The target is an HTH iclR-type domain-containing protein from Porphyrobacter sp. CACIAM 03H1. Its site is a helical surface, part hydrophobic and part polar, bordered by a strand and loops.

Target sequence: MINDLHRAAQSSGSYAAVNDSSYADDACLEAAKMLQAQRQKRFSYFSNRAMFTDLCWDILLCLFIGDAEARSASLGELSGAANCSPSTALRWLNVLVEEGIVRIVNHSEHVPEIGVALSAQGHSTMRRYLIDVATDSAPAMQP

Starting design, a 63-residue minibinder: MNEKLIKEVKKIKKEIDDILFEMLSKEFIKKHKGESNGKILKALAGINEEVDILFEEIIEELQ

In silico complex, binder last:
């Protein structure tokens, strides 16, 4: 049992066994700090705090990821990704459209097939936030 | 016992969500066609929100 830090192979080499629970506790603390900071940074980029519900935030992340991966997003796909009912997804879609963060990209009378995307404003704001988060979370060795 | 009741409550919630989705969908389309001022849509959205809250509270109480 050899101690010291972690890192070299798993860093896990032969050194880390005695510190495994201490290392895990430190990793949990750092993860909590990162998550707290990520959540706090949203206030610097978005003024409407009602948008900080978990569901609304999941929708925004899903739309950003989909746009970056060149996939269309439909209301039905957002409902599935956010793990919420279609009625709840539609409620949040209406809020996001009224806030100018999201836009309808193709109409359909079959509402689950309505195409949804970030507006230019929404995309720019999300991108700036995500760059800030990524810069602050520059990789350190992870367990 | 409560597991069976929780399953029945979730089934009722699903049925309500389906009805609300149909109503919300009609009003959403009307609003985006300029055929509505959105007041009914807003009221239905408020009902959807309360249904979500109340059913979550019921499920939490039964656990």
């Amino acid at each position: 049992m050899i101690n010291d830090l972690h890192r070299a192979a798993q860093s896990s080499g032969s050194y880390a066994a005695v510190n495994d629970s201490s290392y895990a506790d430190d990793a949990c603390l750092e993860a909590a700090k990162m998550l707290q900071a990520q959540r706090q940074k949203r206030f610097s980029y978005f003024s409407n705090r009602a948008m900080f519900t978990d569901l609304c935030w999941d929708i925004l992340l899903c739309l950003f990821i989909g746009d970056a991966e060149a996939r269309s997003a439909s209301l039905g796909e957002l409902s599935g990704a956010a793990n919420c009912s279609p009625s709840t997804a539609l409620r949040w879609l209406n809020v996001l459209v009224e806030e100018g963060i999201v836009r309808i990209v193709n109409h359909s009378e079959h509402v689950p097939e309505i195409g949804v995307a970030l507006s230019a404003q929404g995309h720019s704001t999300m991108r700036r936030y995500l760059i800030d988060v990524a810069t602050d979370s520059a990789p350190a060795m992870q367990p | 016992m409560n597991e069976k009741l929780i399953k029945e409550v979730k089934k009722i919630k699903k049925e309500i969500d389906d009805i609300l989705f149909e109503m919300l969908s009609k009003e959403f389309i009307k609003k985006h066609k300029g055929e509505s001022n959105g007041k009914i849509l807003k009221a239905l959205a408020g009902i959807n929100e309360e249904v979500d809250i109340l059913f979550e509270e019921i499920i939490e109480e039964l656990q």

The binder's first helix sets Phe21 and Phe28 against a hydrophobic patch around target Leu90, while its second faces target Ser87, Thr88 and Arg91. Below, all substitutions are in the binder, and residues numbered 75 or higher are the target's. Both the structures and the outcomes, which are judged from the interface, are computed rather than measured.

## Trial 1

What does A45E do in the second helix?

It is predicted to be neutral, so the starting design stays. Binder Ala45 rests against target Arg91. Glutamate keeps that contact and also reaches target Asn94 with a hydrogen bond. The cost of drawing a charged group out of water may cancel the gain.

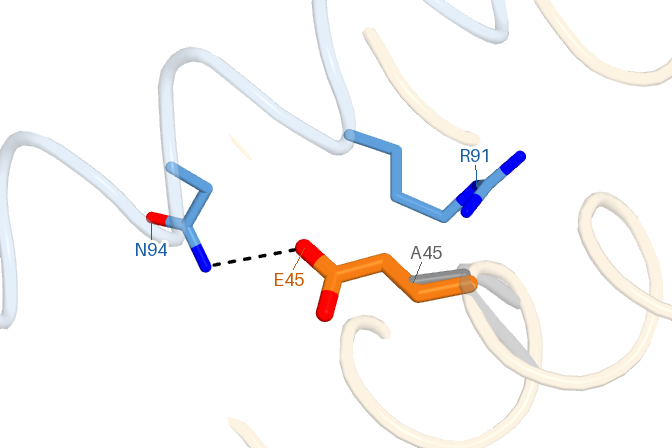
A45E beside target Arg91 and Asn94, with the old side chain gray, the new one orange and target residues blue. Dashes in these pictures mark polar contacts in a single prediction; the discussion ignores those that don't recur across predictions.

## Trial 2

How do D17S, S25A, K31I and D52P fare together?

Computed binding goes down sharply. Binder Asp17 hydrogen-bonds to target Ser87, Ser25 touches Val111, and Lys31 and Asp52 form salt bridges with Glu98 and Arg91, respectively. The variant cannot be placed reliably on the target. Lost polar partners could be responsible, as could proline's tendency to disrupt a helix.

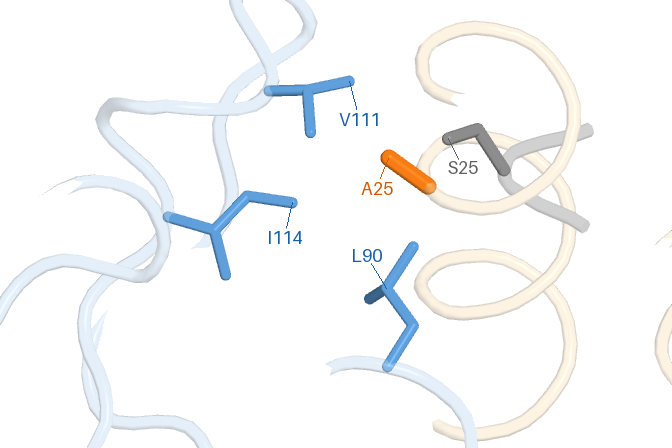
S25A near target Leu90, Val111 and Ile114.

## Trial 3

What follows from pairing D17R with F28L?

The pair is predicted to be strongly deleterious. Binder Phe28 lies against target Leu90, Leu93, Asn94 and Ile114, and Asp17 sits by Ser85 and Ser87. Leucine may underfill the patch, while arginine reverses a charge and adds bulk, but no dependable complex emerges to show either effect.

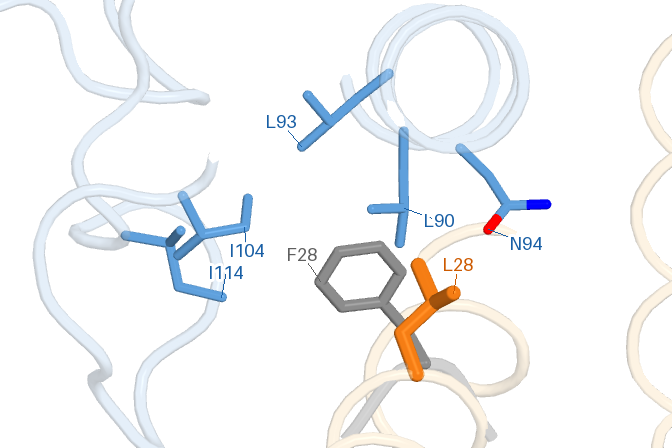
F28L overlaid on the earlier design's pose, among target Leu90, Leu93, Asn94 and Ile114.

## Trial 4

What happens with L20Y and L24F in the first helix?

They are predicted to be damaging. Binder Leu20 only grazes target Ser87, while Leu24 sits against it. The variant's position is uncertain, perhaps because two rigid aromatic rings are hard to fit so near the target's helix.

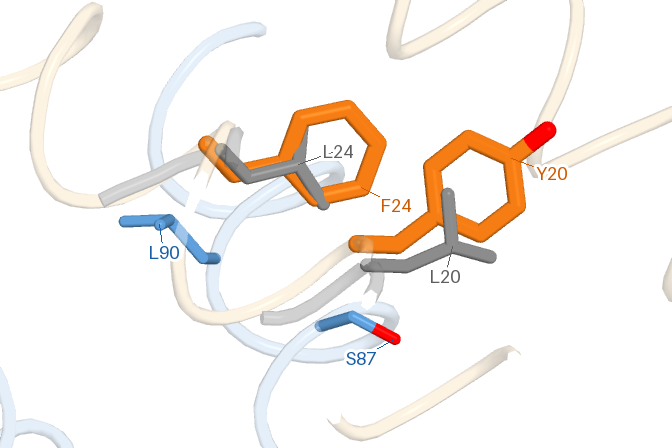
L20Y and L24F beside target Ser87 and Leu90.

## Trial 5

How does the design respond to F21M, F28A, A45L and D52L?

Computed binding falls steeply, and no clear binding mode remains. Binder Phe21 ordinarily spans target Pro86, Ser87, Leu90, Val111 and Pro112. This set removes both central rings, enlarges Ala45 beside target Arg91 and takes away the Asp52 charge that pairs with that arginine. Any of these could contribute.

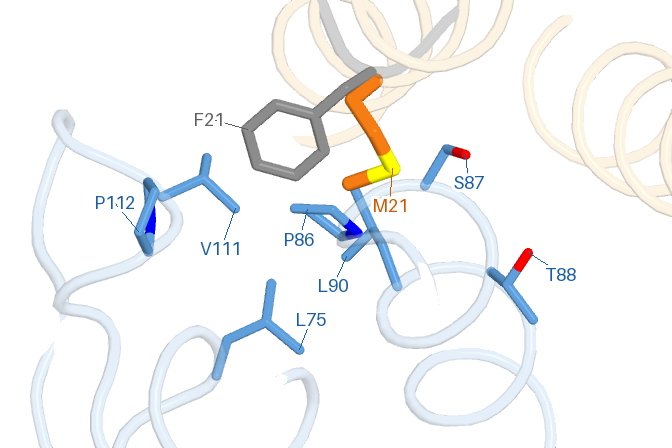
F21M superimposed on the earlier design's pose, near target Pro86, Leu90, Val111 and Pro112.

## Trial 6

What does D17S do alone?

It is predicted to be deleterious. Binder Asp17 touches target Ser85 and hydrogen-bonds to Ser87, whereas the serine variant has no trustworthy placement. Shorter and uncharged, serine may engage this polar edge less well. Here the loss can be traced to position 17 itself.

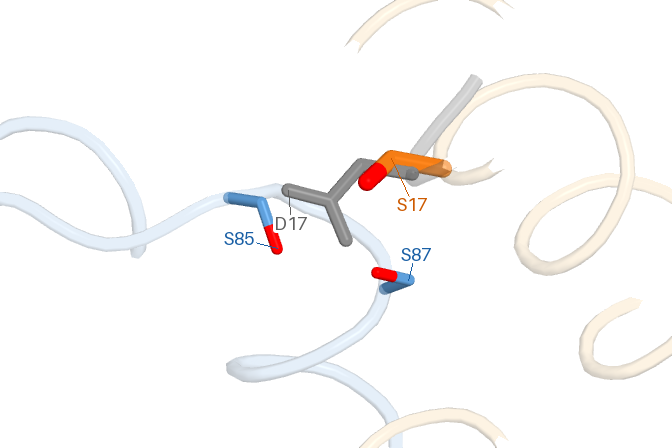
D17S next to target Ser85 and Ser87.

## Trial 7

Where do D17Q, F21H, A45V and N48S lead?

The combination is predicted to be severely damaging. Binder Asn48 hydrogen-bonds to target Ser87 and Arg91, which serine may struggle to reach, and histidine brings polarity to the hydrophobic seat of Phe21. With Asp17 and Ala45 also changed and the complex poorly defined, the cause stays open.

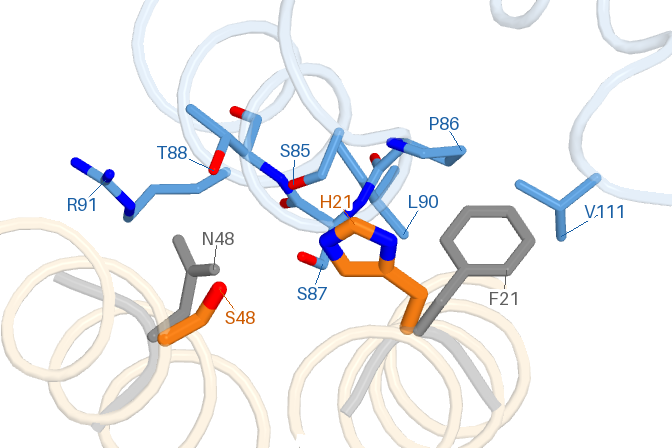
F21H and N48S laid over the earlier design's pose, with target Ser87, Leu90, Arg91 and Val111.

## Trial 8

What is the effect of L24M in the first helix?

Computed binding goes up, and this becomes the best design so far. Binder Leu24 contacts target Ser87; methionine keeps that contact and extends to Arg91. Elsewhere, binder Leu41 now meets target Asn94. A flexible, unbranched side chain probably follows this surface more easily than leucine does.

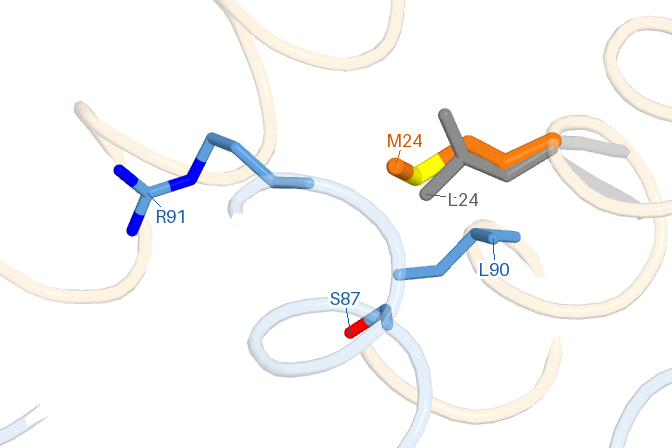
L24M among target Ser87, Leu90 and Arg91.

## Trial 9

With Met24 in place, what do E8K, E15S, D17S and F28Y do?

They are predicted to be highly deleterious, leaving the binder without a reliable placement. Binder Glu8 and Glu15 have no lasting target partners, whereas Asp17 touches Ser85 and Phe28 fills the patch around Leu90. D17S is a suspect, given its earlier result alone, but the others may add to the loss.

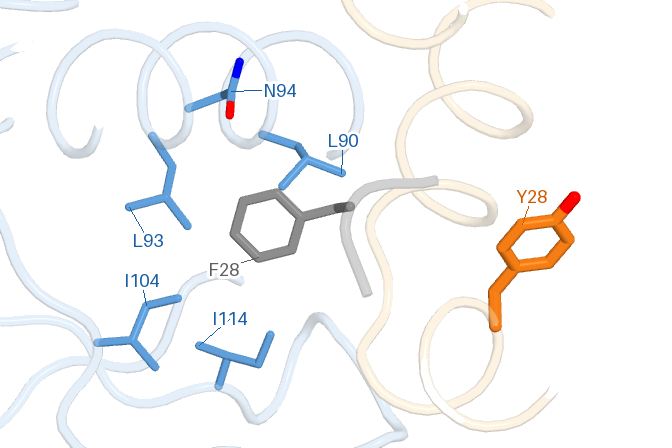
F28Y overlaid on the earlier design's pose, near target Leu90, Leu93, Ile104 and Ile114.

## Trial 10

How do F21M and N48Q, one in each helix, compare with the best design so far?

Computed binding goes down. Binder Met21 touches the same target residues as Phe21. Gln48 keeps the hydrogen bonds Asn48 now makes to Thr88 and Arg91 but loses the one to Ser87, and binder Met24 also parts from Ser87. The longer amide may unsettle this network, or methionine may fill the ring's space less snugly.

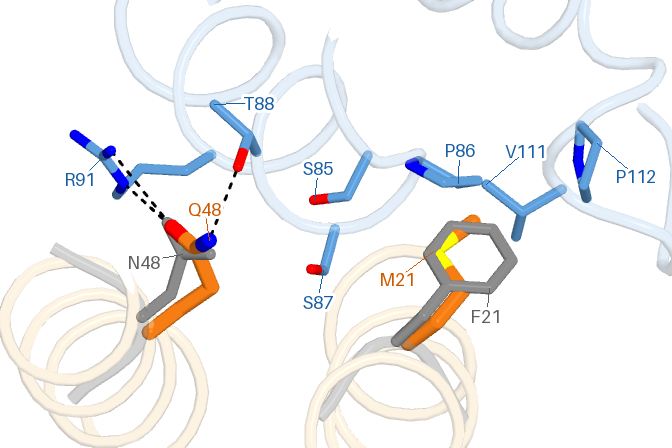
F21M and N48Q facing target Pro86, Ser87, Thr88, Arg91 and Val111.

## Trial 11

What comes of I29L with E49Q?

The pair is predicted to be beneficial, and both are carried forward. Binder Leu29 lies against target Glu109 and Val111, as isoleucine does, and Gln49 keeps glutamate's contact with Arg91. These unchanged partners do not explain the gain, and neither substitution can be credited alone.

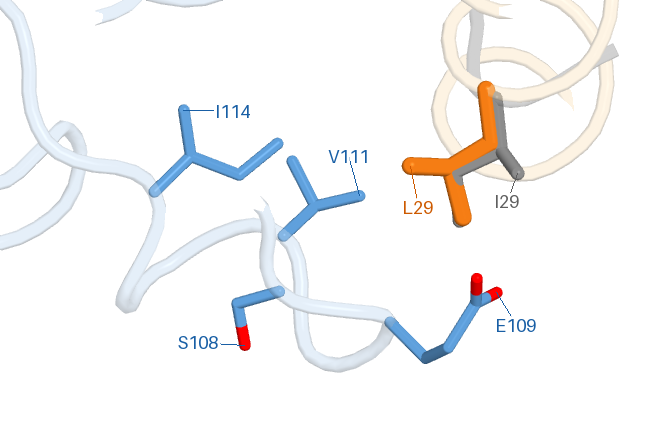
I29L near target Ser108, Glu109, Val111 and Ile114.

## Trial 12

How does this updated design take F28Y and A43I?

Together they are predicted to be damaging. At binder position 28, tyrosine retains target Leu90 and Ile114 but gives up Leu93, Asn94 and Ile104. Binder His32 also loses Ile104, and Leu41 loses Asn94. Position 43 makes no persistent contact in either form, which points toward the tyrosine.

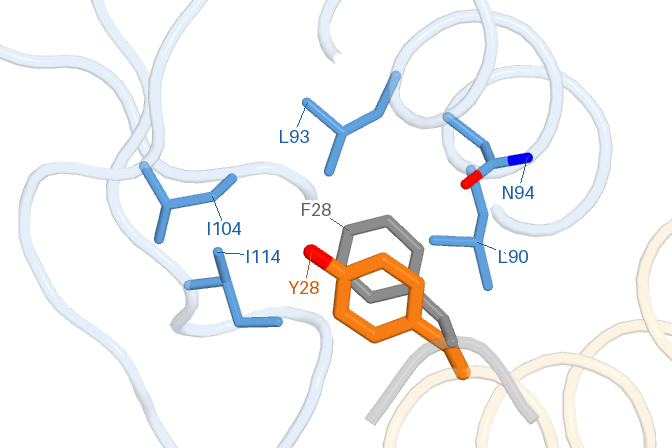
F28Y among target Leu90, Leu93, Asn94, Ile104 and Ile114.

## Trial 13

What do F21N and K31R do in the first helix?

Computed binding drops greatly, and the modelled complex becomes uncertain. Binder Lys31 hydrogen-bonds to target Asn94 and pairs with Glu98, roles arginine could in principle keep. Replacing Phe21 with a small polar amide beside Pro86, Leu90 and Val111 seems the likelier cause, though it is not tested separately.

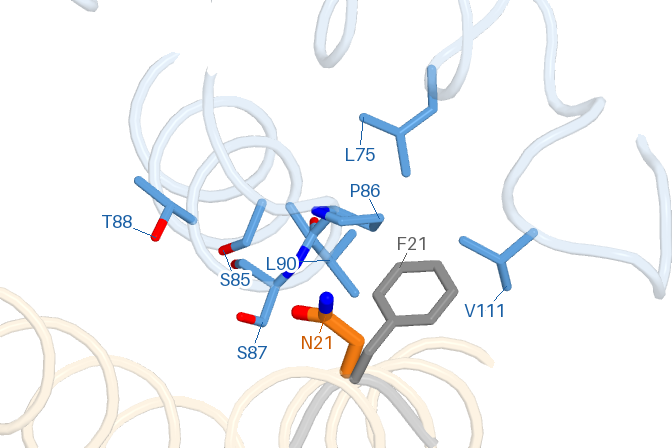
F21N superimposed on the earlier design's pose, by target Pro86, Ser87, Leu90 and Val111.

## Trial 14

What results from combining F28L and A45I?

The result is predicted to be very damaging, with no dependable arrangement on the target. Leucine may not cover the surface that binder Phe28 occupies around target Leu90, Leu93 and Ile104. Isoleucine, bulkier and less suited to a helix than Ala45, could also crowd target Arg91.

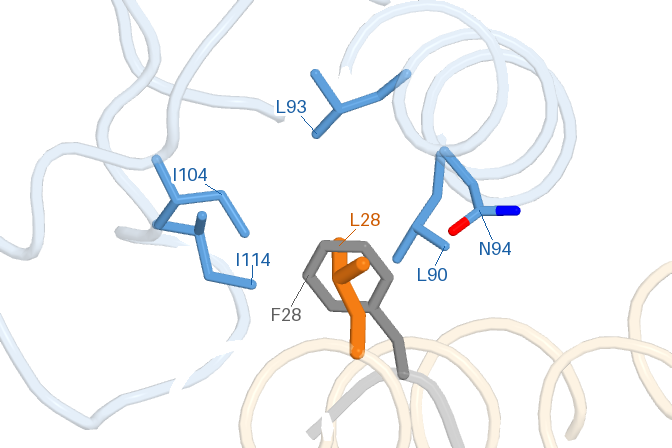
F28L beside target Leu90, Leu93, Ile104 and Ile114.

## Trial 15

What does F28Y do by itself?

Computed binding goes down. As in trial 12, the ring loses target Leu93, Asn94 and Ile104, while binder His32 and Leu41 separate from Ile104 and Asn94, respectively. These losses therefore do not require A43I. The added hydroxyl probably shifts the ring in these surroundings.

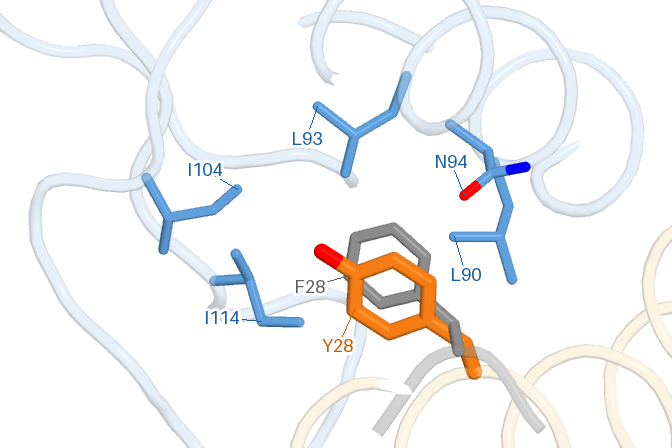
F28Y with target Leu90, Leu93, Asn94, Ile104 and Ile114.

## Trial 16

How do M1S, F28Y, H32E and L41F fare as a set?

They are predicted to be advantageous, and all four enter the best design so far. Binder Phe41 keeps leucine's contact with target Asn94 and adds Leu90. Glu32 hydrogen-bonds to target His107, as His32 does, but without histidine's packing against Ile104 and His107. Tyr28 again holds only Leu90 and Ile114, and position 1 stays outside the interface.

The gain comes even though binder Met24 loses a contact with Leu90 and Lys31 loses its salt bridge to Glu98. Phe41 may complement the tyrosine, but no substitution is isolated as the cause. A change that is unfavorable alone can still belong to a favorable set.

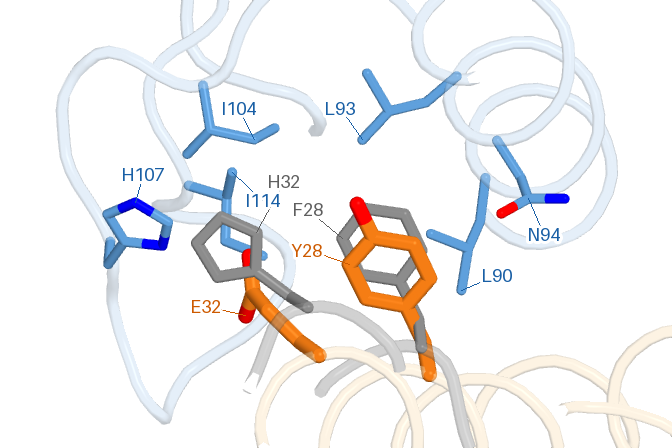
F28Y and H32E near target Leu90, Ile104, His107 and Ile114.

## Trial 17

What happens with D17S, F21D, K42R and N48S?

They are predicted to be strongly deleterious, and the binder cannot be positioned with certainty. Aspartate puts a charge where binder Phe21 meets hydrophobic surface. The serines shorten Asp17, beside target Ser85, and Asn48, which bonds to Ser87, Thr88 and Arg91. Binder Lys42 has no regular target partner and probably matters less.

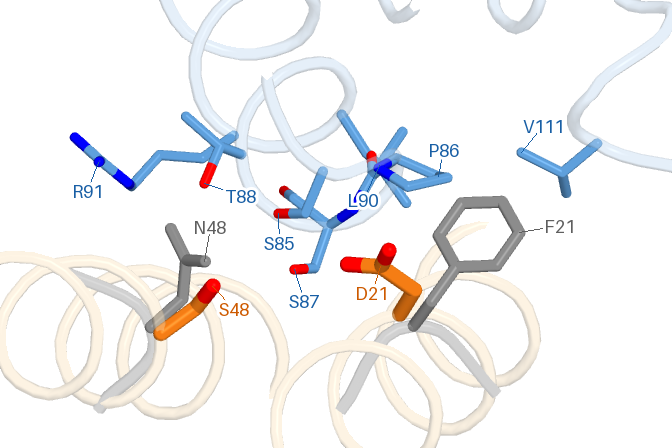
F21D and N48S laid over the earlier design's pose, with target Ser87, Thr88, Leu90 and Arg91.

## Trial 18

What difference does Y28W make?

It is predicted to be tolerated, with little change either way, so Tyr28 stays. Tryptophan keeps target Leu90 and Ile114 and also reaches Asn94 and Ile104. The wider contact brings no clear gain, possibly because accommodating the larger ring has its own cost.

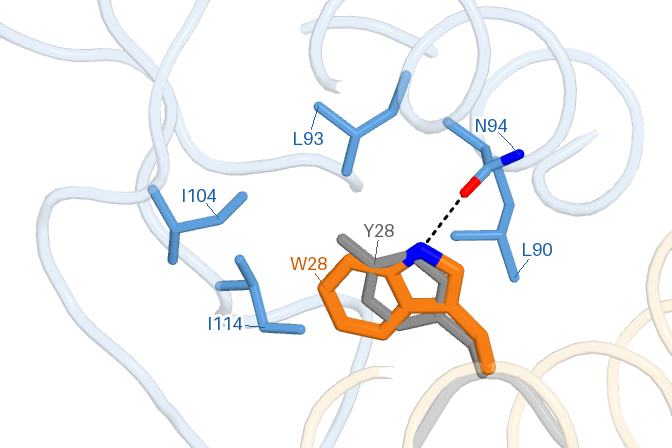
Y28W among target Leu90, Asn94, Ile104 and Ile114.

## What the predictions favor

The best design overall comes from trial 16, with predicted binding far better than at the start. It carries M1S, L24M, F28Y, I29L, H32E, L41F and E49Q.

Final sequence: SNEKLIKEVKKIKKEIDDILFEMMSKEYLKKEKGESNGKIFKALAGINQEVDILFEEIIEELQ

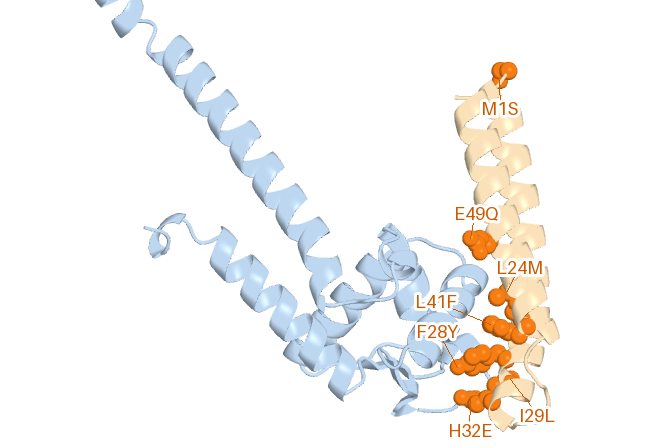
The final complex, with the target pale blue, the binder pale orange and side chains that differ from the start as orange spheres.

The predictions favor an aromatic cluster around target Leu90: binder Phe21 toward Pro86 and Val111, and a ring at position 28 toward Ile114. Phenylalanine is preferred to tyrosine there when the binder has His32 and Leu41. In the design with Glu32 and Phe41, tyrosine and tryptophan do about equally well. Flexible Met24 suits the surface between target Ser87 and Arg91, and Leu29 and Gln49 are favored as a pair.

Around this core, the favored designs keep short polar side chains: binder Asp17 by target Ser85, Asn48 bonding to Ser87, Thr88 and Arg91, and Asp52 engaging Thr88 and Arg91.

The predictions argue against serine at binder position 17. On the weaker evidence of combined substitutions, they also discourage replacing Phe21, Asn48 or Asp52, putting a smaller aliphatic side chain at 28, or placing aromatic rings at both 20 and 24.